Scientist: The target is an AlpA family transcriptional regulator from Actinoplanes: MDLSDVRIMGTAEIAALLNVTPARVSQIADSRKLDFPRPRWEIKAGRVWLAQDVEAWVAEHRPALAEEPEGS

The starting nanobody, numbered sequentially along its chain, is: EVQLVESGGGLVQPGGSLTLSCAASGSTLSFLITAWYRQAPGKKRELVAGIYTDGSTFYMDSVKGRFTISRDNAKNSVYLQMNSLRAEDTAVYYCAALVLIGSGGIIYWGQGTLVTVSS

Co-folded model of the target and the binder:
């Protein structure tokens, strides 16, 4: 990995990637069942994830994302 | 503005150890990743090791088990402990920081410290 290749995502970027609302992203991120990656940073604007962590999770769980967990 | 200053380079025999230091001036609150790079003569600069703000680390394959990156937040410093040094580790080592500015990141670079591994 090279630093110039690092990409980050906030809740809005993840919502676009998953095709869900930002509120749903927060539910997914807080779910203990889904094992969503932890944000690597917390700043004034909110939680920030490394994009590759989110993308790896999506690759592993893509069929499940279409249904979303009931707990939200 | 962020300034990074490396120190600890020098001449060491194969199998030896060195500790490199990278001191940051200014605020480190927006640092996302701090990393060590190296560049040997005639080669591309390559990432050696990095540390995220949350303390998690990553390494290039050839240094895993020999090099350890660590951070001391009180001193605004990041360290590279280099053990079991080999001739191929000879390079100028650079500290770099990915810093969040606005919605993007900027990479700040130090000036480098030379490590020579020679008999």
């Amino acid at each position: 990995m090279d630093l110039s290749d690092v990409r980050i995502m906030g809740t809005a970027e993840i919502a676009a990637l998953l095709n869900v609302t930002p509120a749903r992203v927060s539910q997914i991120a807080d779910s203990r069942k889904l094992d969503f990656p932890r944000p690597r940073w917390e700043i004034k604007a909110g939680r920030v994830w490394l994009a590759q962590d989110v993308e790896a999770w999506v690759a592993e769980h893509r069929p499940a994302l279409a249904e979303e967990p009931e707990g939200s | 503005e962020v300034q990074l200053v490396e120190s600890g380079g020098g001449l060491v025999q194969p199998g030896g150890s060195l500790t490199l230091s990278c001191a940051a001036s200014g605020s480190t609150l927006s640092f996302l990743i701090t990393a060590w790079y190296r560049q040997a003569p005639g080669k591309k600069r390559e990432l050696v090791a990095g540390i995220y703000t949350d303390g998690s680390t990553f390494y290039m394959d050839s240094v895993k088990g020999r090099f350890t990156i660590s951070r001391d937040n009180a001193k605004n410093s990041v360290y590279l402990q280099m053990n079991s040094l080999r001739a191929e580790d000879t390079a100028v080592y650079y500290c770099a920081a990915l810093v969040l500015i606005g919605s993007g990141g900027i990479i700040y670079w130090g000036q480098g410290t030379l490590v020579t591994v020679s008999s």

Colleague: All structures and binding changes here are computational predictions, not observations.

Scientist: The first step changes glycine 104 to threonine and isoleucine 107 to threonine, both in the binder's CDR3 loop. What happens?

Colleague: The variant is predicted to bind much more tightly. Ile107 rested against the target's Leu3 and Ser4, whereas Thr107 hydrogen-bonds to the Leu3 backbone. Thr104 grazes target Ile8, where glycine had no steady partner. Elsewhere, binder Ile33 trades target Val6 for Trp41. A small hydroxyl-bearing residue may suit exposed backbone, but neither mutation can be credited alone. Both carry forward in the current lead.

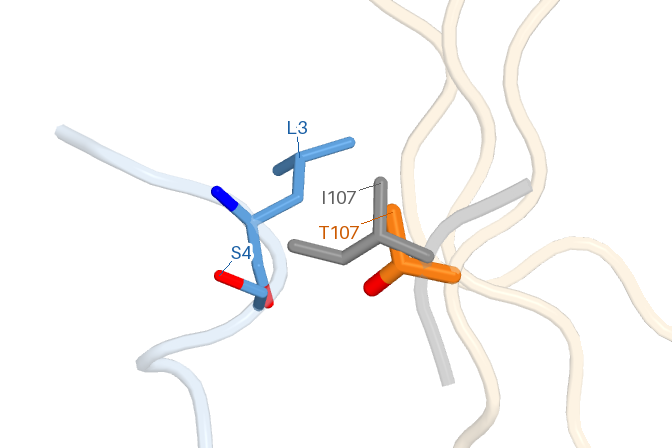
Isoleucine 107 to threonine near target Leu3 and Ser4, with the old binder laid onto the new pose, the old side chain gray, the new one orange and target residues blue. Only one of the repeated predictions is pictured each time, with dashes for its possible hydrogen bonds; only those that persist from model to model count as bonds in the text.

Scientist: What about threonine 53 to tryptophan, in CDR2?

Colleague: That is computed to be strongly unfavorable. Threonine hydrogen-bonds to target Trp41. The tryptophan instead lies against target Trp41, Glu42 and Ile43, while binder Ile33 and Tyr52 both lose touch with Trp41. The bulky ring probably gains its contacts at its neighbors' expense.

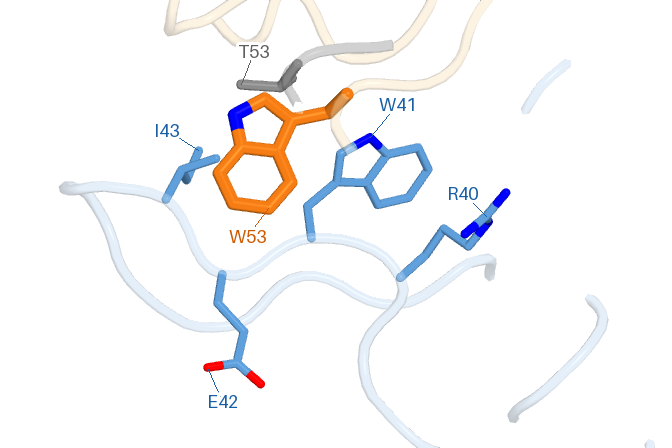
Threonine 53 to tryptophan, with target Arg40, Trp41, Glu42 and Ile43.

Scientist: And isoleucine 33 to valine, in CDR1?

Colleague: It is predicted to bind more weakly than the current lead. Isoleucine spans the target's Leu3 and Trp41, but valine, a carbon shorter, reaches only Leu3. Binder Asp54 and Ser56 also lose their bonds to target Arg40. The extra length seems useful for joining two hydrophobic spots.

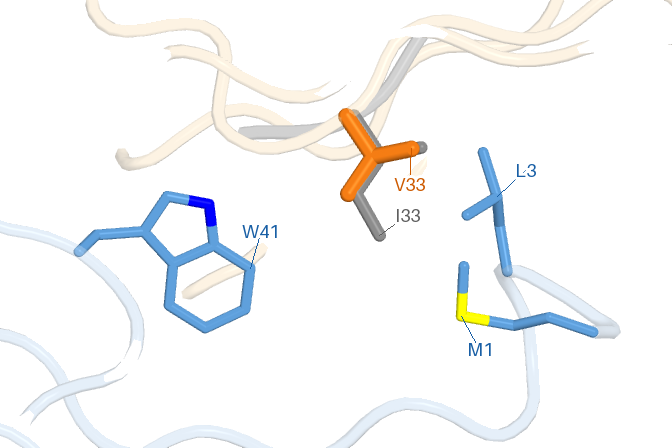
Isoleucine 33 to valine, with target Met1, Leu3 and Trp41.

Scientist: How does aspartate 54 to glycine fare in CDR2?

Colleague: It is predicted to be very damaging. The aspartate forms a salt bridge with target Arg40, and glycine has no side chain to replace it. Hydrogen bonds from binder Thr53 to target Trp41 and from binder Ser56 to Arg40 also disappear. Besides removing the charge, glycine may loosen the loop.

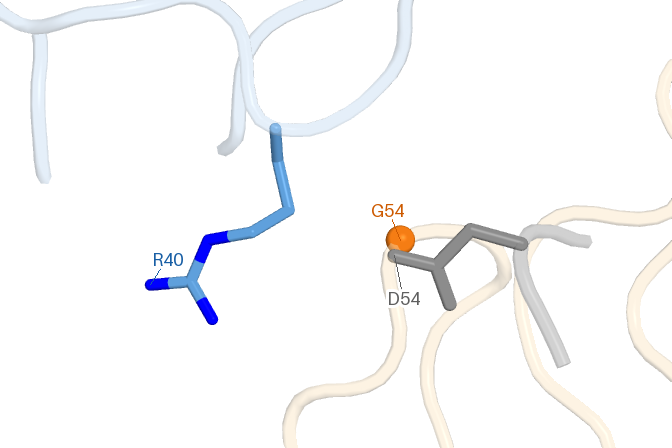
Aspartate 54 to glycine, with target Arg40.

Scientist: The next step is leucine 29 to aspartate, in CDR1. What does it do?

Colleague: This mutation is computed to be favorable. Leucine had no steady contact, while aspartate sits against target Lys44 and forms a salt bridge with it. Binder Leu100 also picks up target Ile43, although binder Thr53 loses its hydrogen bond to target Trp41. The complementary charge plausibly adds an anchor. Asp29 joins the two threonines in the current lead.

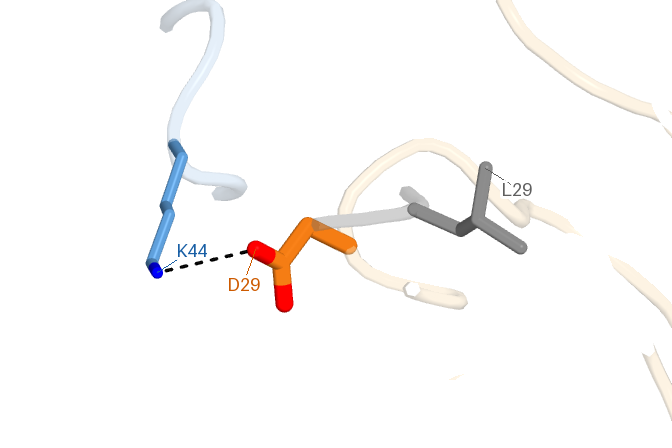
Leucine 29 to aspartate beside target Lys44, with the old binder laid onto the new pose.

Scientist: What comes of tyrosine 52 to methionine in CDR2, together with leucine 98 to phenylalanine in CDR3?

Colleague: The pair is predicted to bind much more weakly. Tyr52 lies against target Arg40 and Trp41, whereas methionine contacts target Met1 instead. Phe98 keeps leucine's contact with target Val6 and adds Leu3. Binder Asp54 and Ser56 both let go of Arg40, so the tyrosine ring may help position that arginine, though this step cannot separate the two mutations.

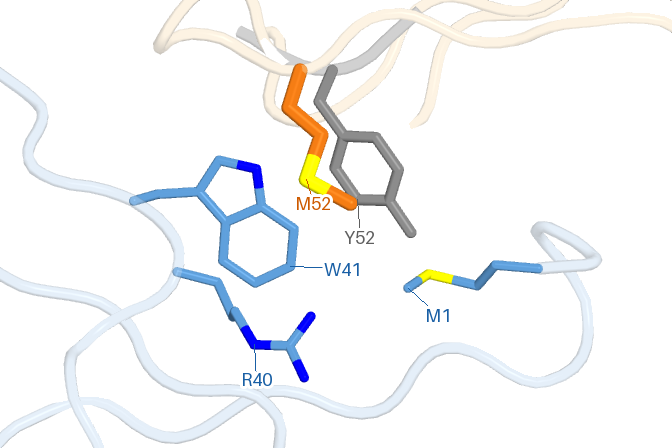
Tyrosine 52 to methionine, with target Met1, Arg40 and Trp41.

Scientist: And phenylalanine 58 to methionine, in CDR2?

Colleague: That is predicted to be tolerated, with essentially no change. Either side chain rests on target Met1, and the binder's framework Tyr37 swaps a hydrogen bond to target Asp2 for one to the Met1 backbone. Hydrophobic contact appears sufficient without a ring. The current lead keeps Phe58.

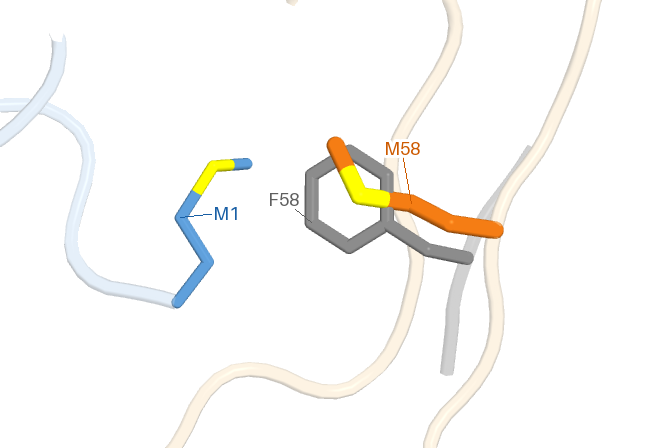
Phenylalanine 58 to methionine, with target Met1.

Scientist: What does leucine 98 to arginine do?

Colleague: It is computed to be highly unfavorable. Leucine covers target Val6, and a charged group would plausibly be costly to bury there. The variant has no reliable modelled placement on the target, so that explanation rests on the old contact alone.

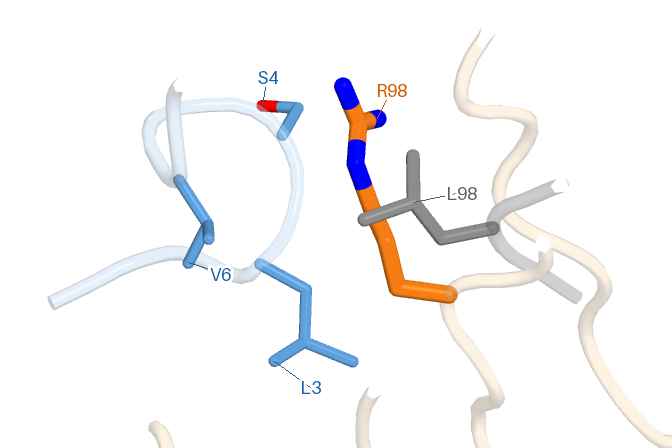
Leucine 98 to arginine, with target Leu3, Ser4 and Val6.

Scientist: Suppose a step combines aspartate 29 to glutamine with leucine 98 to tyrosine?

Colleague: Much weaker binding is predicted. Glutamine lacks the charge that pairs with target Lys44, and tyrosine puts a larger, more polar group where leucine meets target Val6. Either could be responsible, and the new complex is too uncertain to read contacts from.

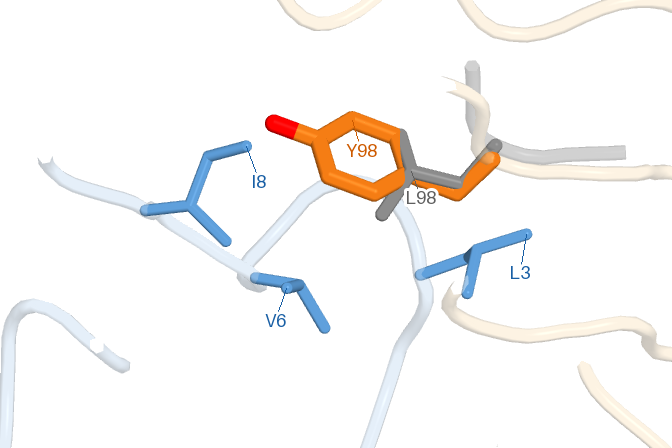
Leucine 98 to tyrosine, with target Leu3, Val6 and Ile8.

Scientist: How about leucine 32 to tyrosine, in CDR1?

Colleague: It is predicted to be severely damaging. Leu32 nestles against target Ile8 and Trp41, and its backbone hydrogen-bonds to Trp41. No dependable arrangement emerges with tyrosine, whose long, rigid ring may not fit that space.

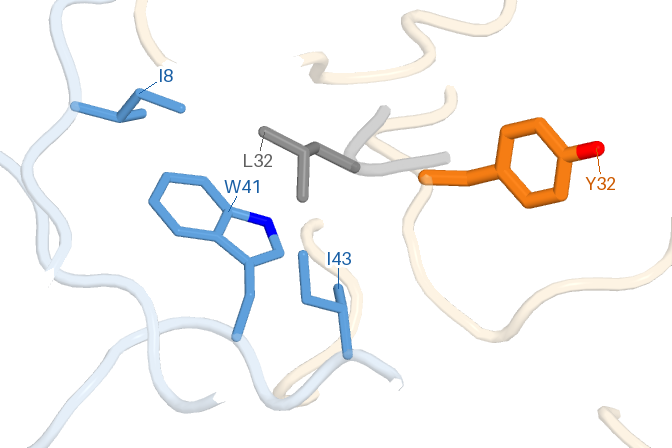
Leucine 32 to tyrosine, with target Ile8, Trp41 and Ile43.

Scientist: And tyrosine 52 to aspartate?

Colleague: That variant is predicted to bind more weakly. Aspartate replaces the ring's packing with a salt bridge to target Arg40 and a hydrogen bond to target Trp41, and binder Arg45 gains a salt bridge to target Asp2. However, binder Asp54 and Ser56 lose Arg40. The new acid seems to compete for an arginine that already had partners, while giving up aromatic surface.

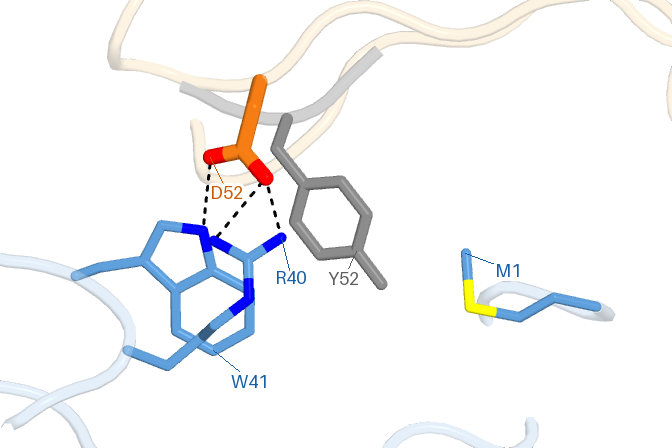
Tyrosine 52 to aspartate, with target Met1, Arg40 and Trp41.

Scientist: What happens with aspartate 54 to threonine?

Colleague: It is computed to be unfavorable. The salt bridge to target Arg40 dwindles to a glancing touch, with other contacts unchanged, which points to the charge itself. The penalty is smaller than with glycine, perhaps because the neighboring contacts survive.

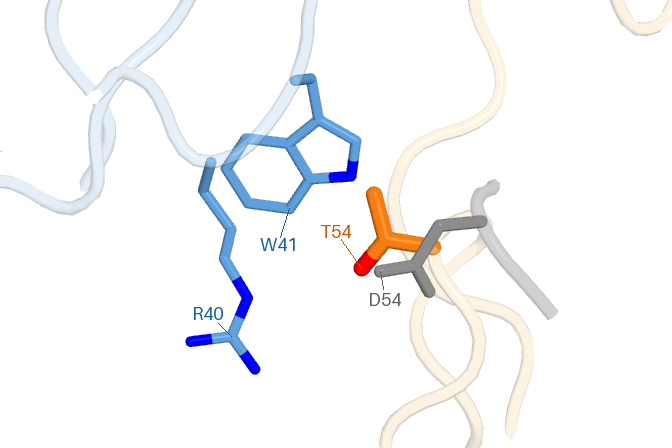
Aspartate 54 to threonine, with target Arg40 and Trp41.

Scientist: What about phenylalanine 31 to isoleucine in CDR1, along with aspartate 54 to leucine?

Colleague: Together they are predicted to be very damaging. Phe31 only brushes target Ile43, and isoleucine makes no lasting contact. Leu54 skims target Arg40 but cannot pair with its charge, and binder Tyr52 and Ser56 lose Arg40 too. That fits the other replacements of Asp54, although position 31 may contribute.

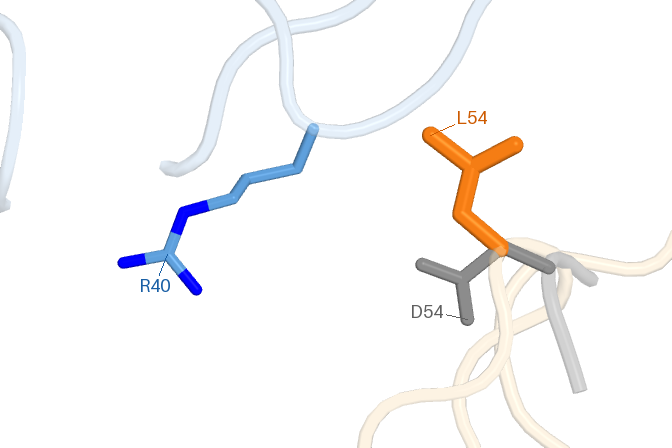
Aspartate 54 to leucine, with target Arg40.

Scientist: How does alanine 35 to methionine, in CDR1, turn out?

Colleague: Weaker binding is predicted. Alanine touches target Leu3 in the current lead, and methionine reaches both Leu3 and Met1. Meanwhile, binder Leu100 loses target Ile43 as binder Thr53 gains it, and binder Tyr37 shifts a hydrogen bond from target Asp2 to Met1. These exchanges do not clearly explain the loss.

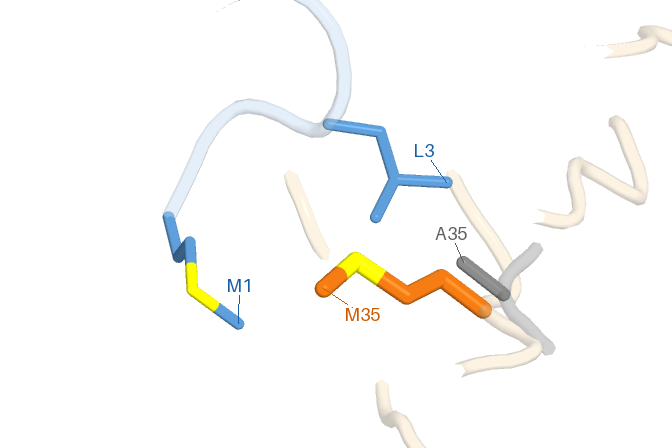
Alanine 35 to methionine, with target Met1 and Leu3.

Scientist: And leucine 32 to serine?

Colleague: This is computed to be strongly unfavorable, with no trustworthy bound structure. Serine is probably too small and polar to cover target Ile8 and Trp41 as leucine does. Taken with the tyrosine result, that suggests a need for a medium-sized hydrophobic side chain.

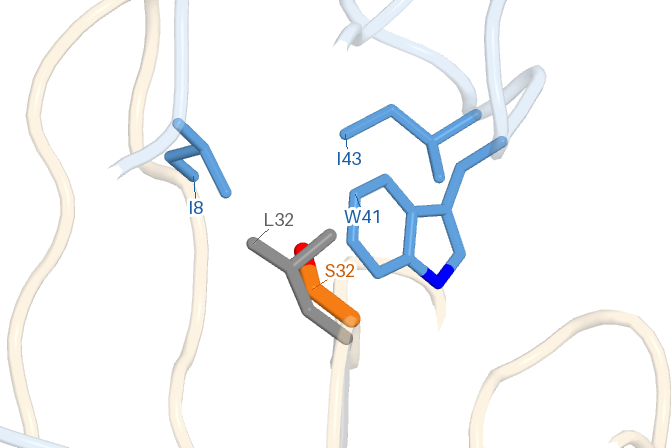
Leucine 32 to serine, with target Ile8, Trp41 and Ile43.

Scientist: What follows from serine 30 to threonine plus isoleucine 33 to glutamine, both in CDR1?

Colleague: The variant is predicted to bind far more weakly. Position 30 loses a faint contact with target Ile43. Gln33 still meets target Leu3, but replaces packing against target Trp41 with a hydrogen bond. Binder Leu98 gains contact with both, yet binder Tyr37 loses its packing against Leu3, and binder Tyr52 and Asp54 lose target Arg40. A polar amide may unsettle this hydrophobic patch, but its effect is not isolated.

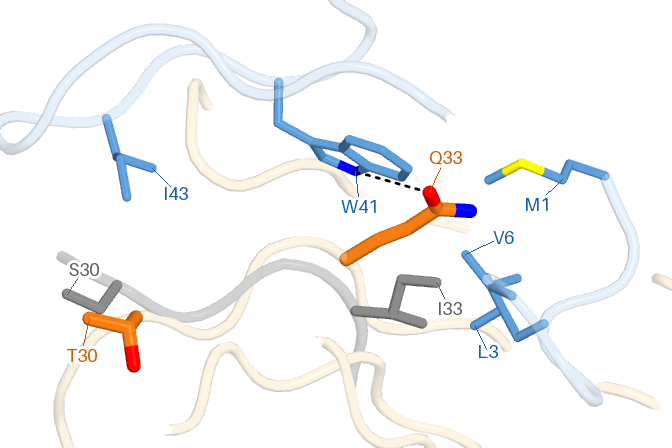
Isoleucine 33 to glutamine and serine 30 to threonine, with target Met1, Leu3, Val6, Trp41 and Ile43.

Scientist: What about serine 56 to arginine in CDR2, with glycine 105 to phenylalanine in CDR3?

Colleague: That step is predicted to be highly damaging. Ser56 hydrogen-bonds to target Arg40, and Gly105 lightly touches target Ile8. Arginine could repel Arg40, and phenylalanine could crowd the loop, but the variant cannot be placed reliably, so both remain conjecture.

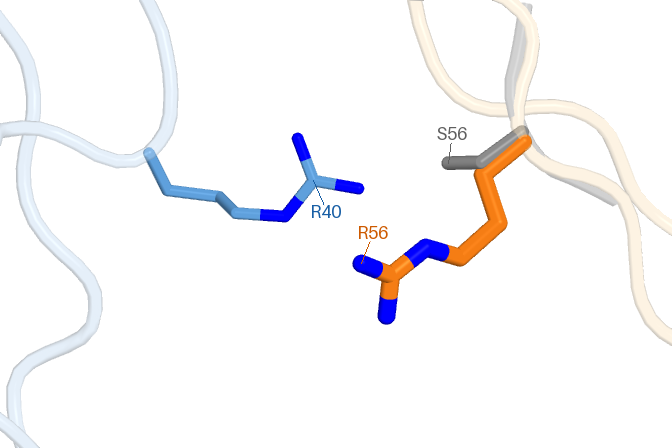
Serine 56 to arginine beside target Arg40, with the variant laid onto the earlier design's pose.

Scientist: And aspartate 29 to isoleucine?

Colleague: It is predicted to bind much more weakly. The salt bridge and packing with target Lys44 vanish, isoleucine finds no stable partner, and binder Leu100 loses target Ile43. Leucine was similarly idle here, which supports the idea that this position benefits from negative charge.

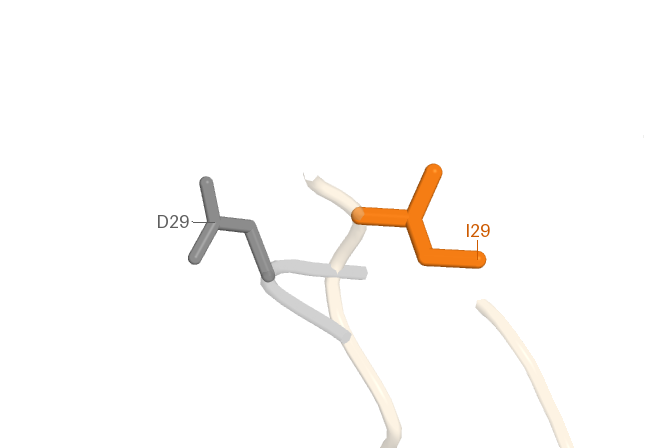
Aspartate 29 to isoleucine, with the old binder laid onto the new pose and no target residue near enough to draw.

Scientist: Which design comes out best overall?

Colleague: The current lead, combining leucine 29 to aspartate, glycine 104 to threonine and isoleucine 107 to threonine. It is predicted to bind much more tightly than the start, though its modelled interface is only moderately certain. Its sequence is: EVQLVESGGGLVQPGGSLTLSCAASGSTDSFLITAWYRQAPGKKRELVAGIYTDGSTFYMDSVKGRFTISRDNAKNSVYLQMNSLRAEDTAVYYCAALVLIGSTGITYWGQGTLVTVSS

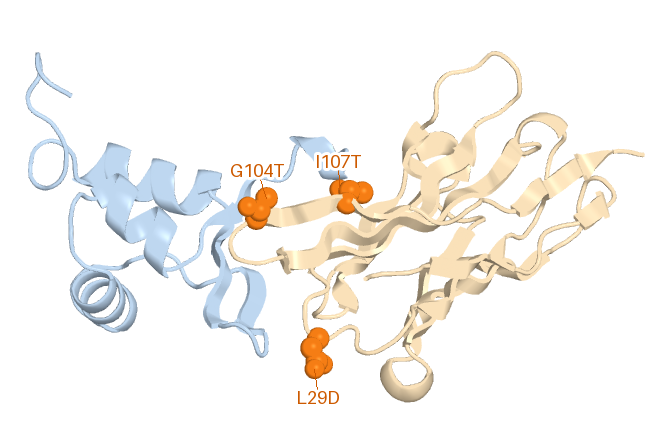
The whole final complex, with the target pale blue, the binder pale orange and side chains that differ from the start as orange spheres.

Scientist: So what does this target want from a binder?

Colleague: The predictions favor well-fitted hydrophobic contacts supported by complementary charges. On the binder, that means aspartate at 29 for target Lys44 and at 54 for target Arg40, with Ser56 hydrogen-bonding to that arginine and the Tyr52 ring against it. Binder Leu32 and Ile33 cover target Trp41 and reach Ile8 and Leu3, respectively, while binder Leu98 and Leu100 meet target Val6 and Ile43.

At the target's N-terminus, the best design offers Tyr37 for hydrogen bonds, a small Ala35, and a hydrophobic residue at 58, where phenylalanine and methionine serve about equally. Threonines at binder positions 104 and 107 are favored as a pair, though neither keeps a firm contact in the final model.

The predictions disfavor removing either aspartate, adding bulk at 35 or 53, shortening Ile33, putting arginine at 98, or replacing Leu32 with something much larger or smaller. They also caution against new contacts that displace existing ones around the target's Arg40 and Trp41.